Designing a minibinder against an IPExxxVDY family protein

The target is an IPExxxVDY family protein from a Flavobacteriales bacterium.

Target sequence: MKKQQLQFEIELDFALVGISCHLKDYRFVWLLNKALQSNFIKTKQFCLQESECCFSQFEYPMELSIAYIFANRSATGYLVNRKPQVDYWLKLEEPENERLYKWVEEIRTIPQVLVAYEEGVEKIKEQFIF

Starting binder: QSLYPPGSPEAIRLERQLERKMRIFAQIEEKVKDNESKRKYVDELKEFEEKTDDPKEIIEKYKEIIQRILQ

Predicted complex (target, then binder):
Amino acid sequence: MKKQQLQFEIELDFALVGISCHLKDYRFVWLLNKALQSNFIKTKQFCLQESECCFSQFEYPMELSIAYIFANRSATGYLVNRKPQVDYWLKLEEPENERLYKWVEEIRTIPQVLVAYEEGVEKIKEQFIF
Amino acid sequence: QSLYPPGSPEAIRLERQLERKMRIFAQIEEKVKDNESKRKYVDELKEFEEKTDDPKEIIEKYKEIIQRILQ
């Protein structure tokens, strides 16, 4: 009989959007802020605790919730290894469906954005539960 | 000086963020209650909360501990 340790059936309260865009983080976020009429501001890097991999992080606090941008690549590795084609992750806490769909469509209007999609794979989203 | 005046938009947002971290963490704690190696991180978080009043610092500690447990 096989037992799974750390089996997580956690109700997730955020949406995750994968974005492919070859621009450097400041240029991408500048365009993103124009498209969404947002104010993502760079904060402390997000670092994986078991490694010295650190990734750019931007925060956009809103009235009742917060959104994040994380770079998927660093000098030493990927935040999400199985998605190397993703350059940036948008994490939207407490998403309203209308806002999520609107933001994805607006991100897709940015000429330098190659792909933007809502990430639905549970194992990928679990890496962003923090 | 107070960085988070009571009732301000920032104070309300930080309270909501902390409540969300607490709800997520309660689910994690229940899932790892029988894992002795993960339990030390739960204790570390609880000790930090007892010594810390700044909600931004507490939220960051939740993020750190959750990451350590889930990796």

Every structure and binding outcome here comes from prediction, with nothing measured experimentally.

The first mutant is I12K+L45F+L70F, and its predicted binding is stronger. Positions 12 and 45 have no lasting hold on the target. In helix 3, L70 lies against target F8 and I129, whereas F70 keeps only I129, and binder Y62 gains a hydrogen bond to the I129 backbone. An aromatic ring plausibly suits this hydrophobic spot, though no single edit can take the credit. This becomes the best design so far.

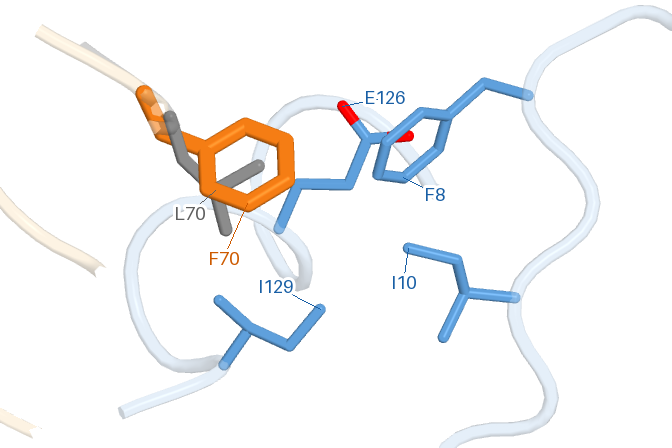
L70F near target F8, I10, E126 and I129, with the old side chain gray, the new one orange and target residues blue. These views use one predicted model apiece and draw its polar contacts as dashes; the description keeps to bonds found in a majority of the models.

R13A+R20N+Y62R ranks far lower, and the model cannot place it reliably. In helix 1, R13 normally rests on target P61 and S65 and hydrogen-bonds to the M62 backbone, while R20 pairs with target E94. Shorter, neutral residues probably cannot do either job, and the ring that Y62 lays on target F130 disappears too.

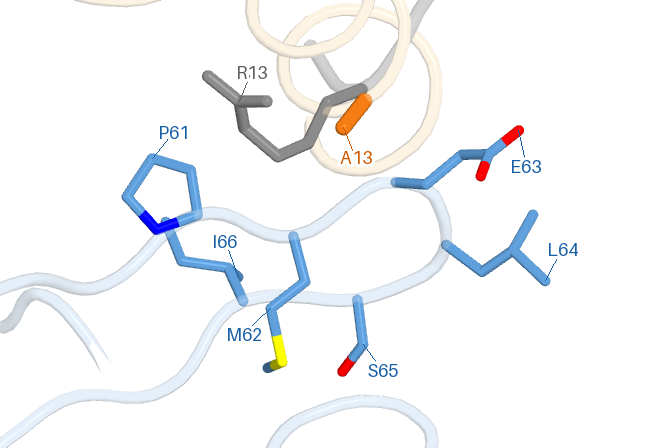
R13A beside the target stretch from P61 to I66.

With E64S+I66L+F70N+Q71N, predicted binding is much weaker, leaving no trustworthy complex. Binder I66 and F70 had both covered target I129, and Q71 had met target E50. A polar asparagine at 70 seems ill suited to that greasy surface, but it is only one suspect.

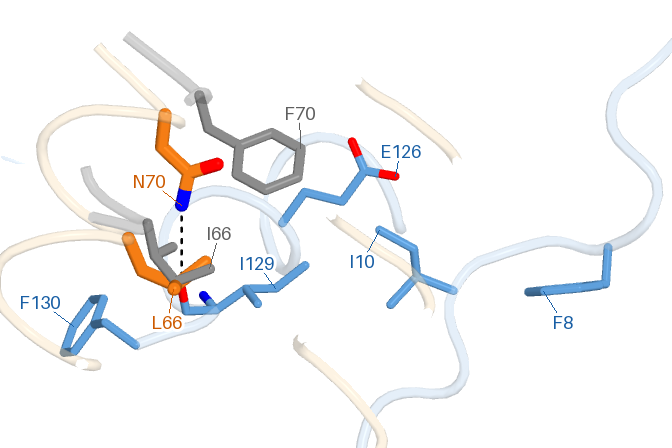
I66L and F70N with target F8, I10, E126, I129 and F130.

The predicted effect of E64K+Q67E+Q71E is negative. K64 just grazes target Q49, as the glutamate did. E67 keeps hold of Q49 but loses target F46 and the hydrogen bond to the C47 backbone, probably because glutamate lacks glutamine's donor group. E71 leaves target E50, as like charges might.

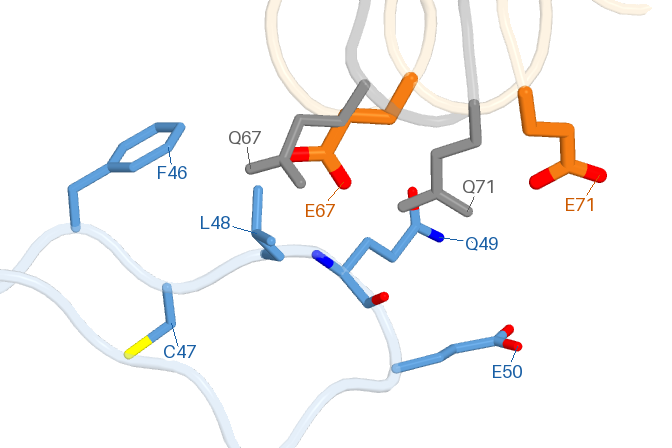
Q67E and Q71E along target F46 to E50.

For P9E+K33E+I66N, the modelled interaction gets weaker. Position 33 stays off the interface, but E9 puts a negative charge beside target E63. N66 retains target I129 and loses F130, and binder K21 and Y62 lose their hydrogen bonds to the backbone there. Both repulsion and poorer hydrophobic cover could contribute.

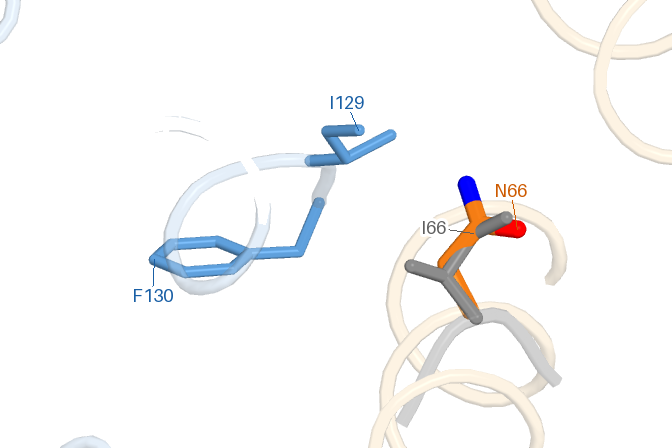
I66N next to target I129 and F130.

R16Y+E30H+K31L+E64D is less likely to bind, by the model. Y16 trades arginine's salt bridge with target E94 for a hydrogen bond, L31 shifts from target F8 to I10, H30 finds no partner, and D64 hydrogen-bonds to target Q49. The new contacts look reasonable, so removing positive charge near an acidic surface may be the cost.

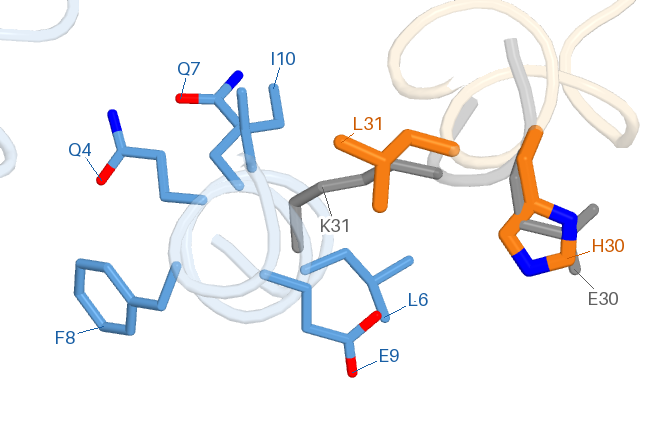
K31L and E30H near target Q4 and L6 to I10.

R16H+K63V+Q67R also ranks lower. H16 hydrogen-bonds to target E94 but gives up the salt bridge and target L64. V63 meets target F130 as lysine did. R67 keeps target F46 but loses the hydrogen bonds to the C47 and Q49 backbone, suggesting that glutamine's length and amide fit better.

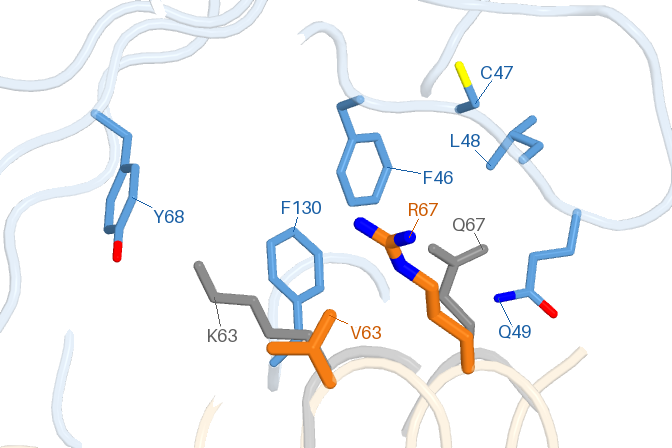
Q67R and K63V with target F46 to Q49, Y68 and F130.

Predicted binding is far weaker for Q27R+E64F+Q71D, which has no dependable placement. Q27, in helix 1, had lain along target I10 and E11, hydrogen-bonding to the E11 backbone. Arginine may not reproduce that fit, although the added bulk at 64 or an acid near target E50 could also matter.

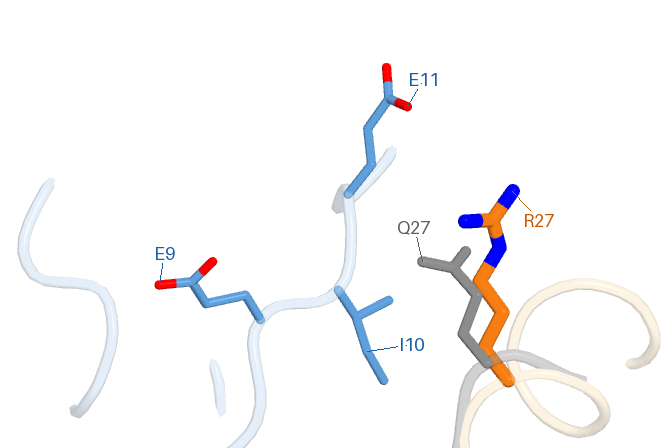
Q27R beside target E9, I10 and E11.

I28A+E64D+F70L has a negative predicted effect. A28 no longer reaches target I129 as isoleucine did, and D64 makes no lasting contact. L70 touches target I10 and I129, but binder Y62 loses its hold on I129 and F130. Smaller side chains seem to leave this patch less well filled.

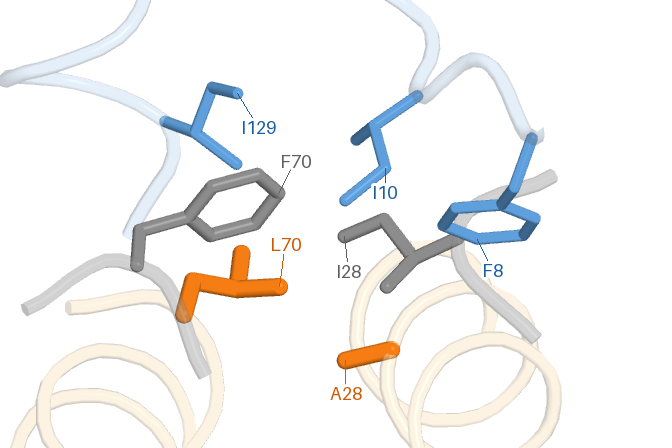
F70L and I28A around target F8, I10 and I129.

The modelled interaction weakens with R13E+I28L+I66V+F70Y. E13 abandons target P61, M62 and S65 and only brushes E63, an unpromising neighbor for an acid. L28 moves from target I129 to I10, V66 loses target F130, and Y70 adds target E126 while keeping I129. The arginine's lost contacts are a plausible cause.

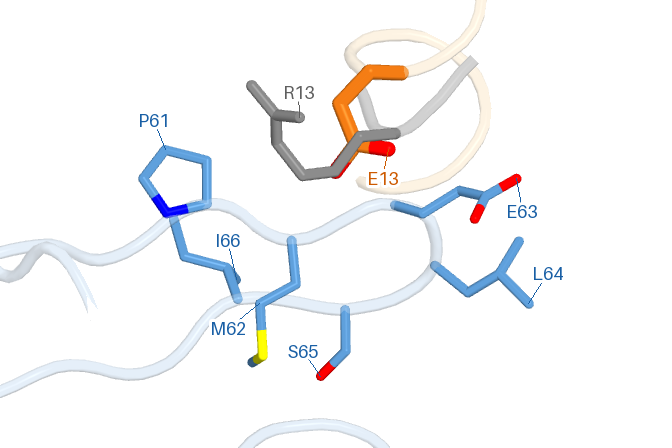
R13E facing target P61 to I66.

R13W+E30Y+E64Q+F70I ranks much lower. W13 lies on target P61 and I66, exchanging the M62 backbone hydrogen bond for one to S65. Y30 gains target F8, Q64 still skims target Q49, and I70 reaches target L6, Q127 and I129. These contacts do not explain so large a drop.

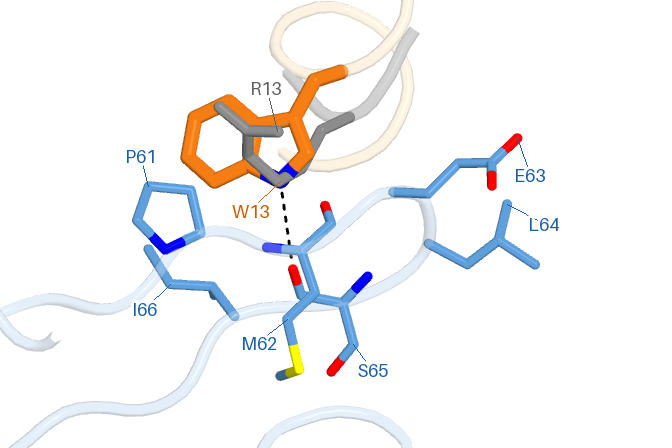
R13W against target P61 to I66.

Y62K+Q67R+F70L is far less likely to bind, by the model, and finds no convincing position. It removes both rings from the target I129 and F130 patch, along with the glutamine that grips the target backbone. Q67R and F70L each appeared in milder setbacks, pointing to Y62K or the combined losses.

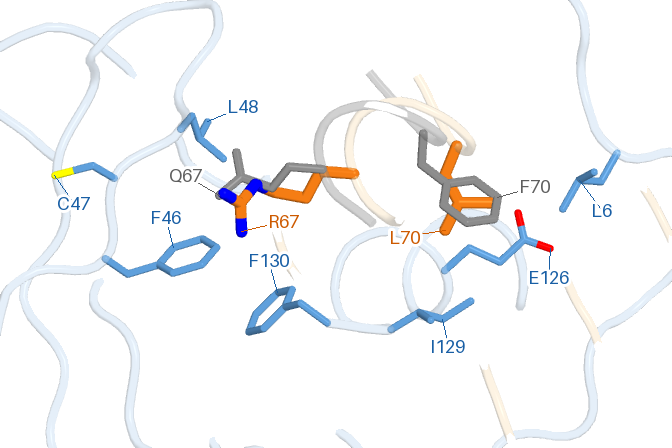
Q67R and F70L with target L6, F46 to L48, E126, I129 and F130.

With Q1N+P9I+K56A, predicted binding is stronger. Positions 1 and 56 remain off the interface. I9 settles against target E63, which proline scarcely reached, and binder R13 gains target I66 and a hydrogen bond to the E63 backbone. Replacing proline may seat this end of helix 1 better, though the edit is not isolated. This is now the best design so far.

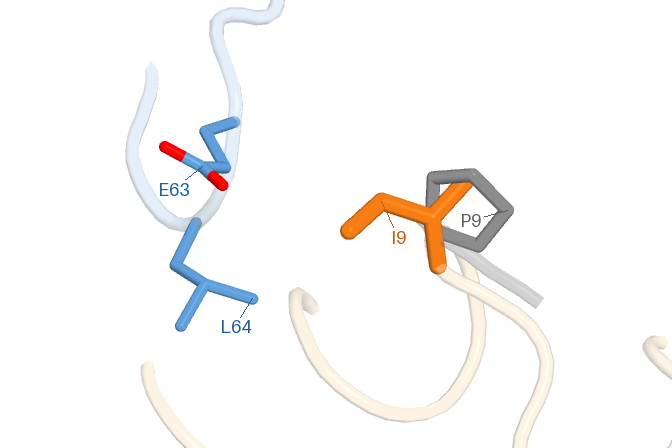
P9I beside target E63 and L64.

I24T+E47S+K63A ranks about the same and is not carried forward. T24 swaps isoleucine's packing on target I129 for glancing contacts with I10, E11 and I129. Position 47 stays clear of the target, and 63 only skims target F130 before and after. These side chains appear to have some latitude.

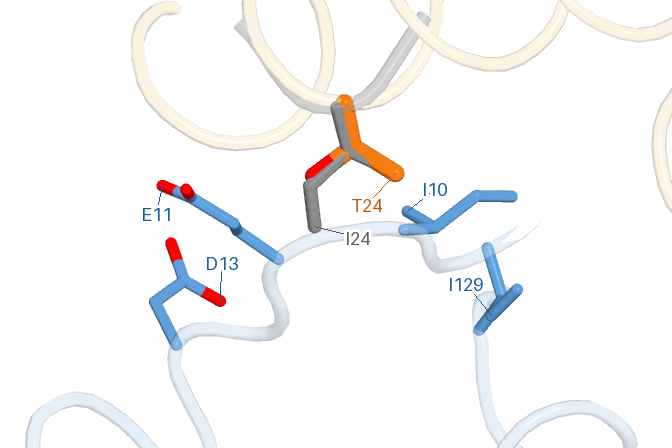
I24T among target I10, E11, D13 and I129.

The predicted effect of I24V+Y62K+Q67R is strongly negative, with no reliable complex. I24 and Y62 had contacted target I129, and Q67 the C47 and Q49 backbone. Since threonine was tolerated at 24, suspicion again falls on a charge replacing the ring at 62, compounded by losing Q67.

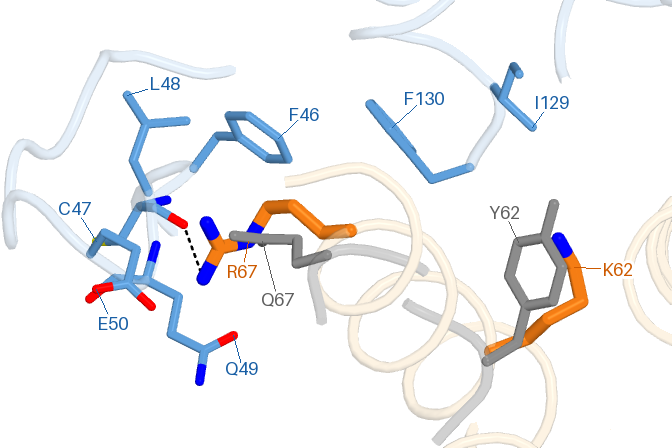
Q67R and Y62K with target F46 to E50, I129 and F130.

For V32Y+E49R+Y62F+K63A, the modelled interaction gets stronger, and the edits are kept. Y32 comes just within reach of target E126, R49 has no steady partner, and A63 still skims target F130. F62 loses tyrosine's hydrogen bond and its F130 contact but packs against target I129, suggesting that the ring matters more than the hydroxyl. Binder K31 gains a salt bridge to target E122, Q67 gains target L48 and F70 gains target E126, although helix 1 sheds some packing around target E63 to I66.

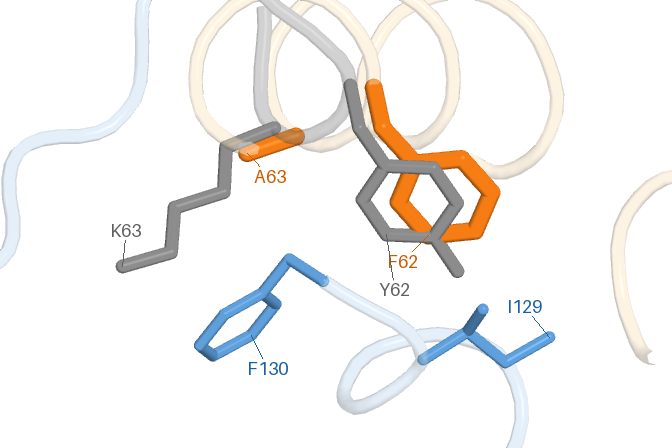
Y62F and K63A next to target I129 and F130.

This last mutant is the best overall, ranking far above the start with a confidently predicted interface. It carries Q1N+P9I+I12K+V32Y+L45F+E49R+K56A+Y62F+K63A+L70F.

Final binder: NSLYPPGSIEAKRLERQLERKMRIFAQIEEKYKDNESKRKYVDEFKEFREKTDDPAEIIEKFAEIIQRIFQ

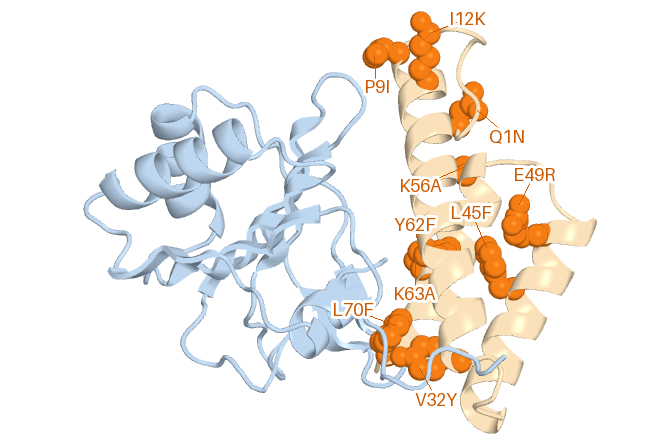
The final complex, with the target pale blue, the binder pale orange and side chains that differ from the start as orange spheres.

The predictions favor a binder that covers target I129 with hydrophobic side chains from helix 3: rings at 62 and 70, and isoleucine at 66. On helix 1 they favor long, basic residues, with R13 along the target's P61 to I66 stretch, R16 and R20 facing target D13, E93 and E94, and K31 reaching target E122 and E126. Glutamines suit the exposed target backbone, Q27 at E11 and Q67 at C47 and Q49.

They disfavor a positive charge at 62, smaller or polar residues at 66 and 70, replacement of the interface arginines or glutamines, and acids at 9, 13 or 71, near target E63 and E50. Because every mutant combines several edits, these preferences are inferred from patterns across the run.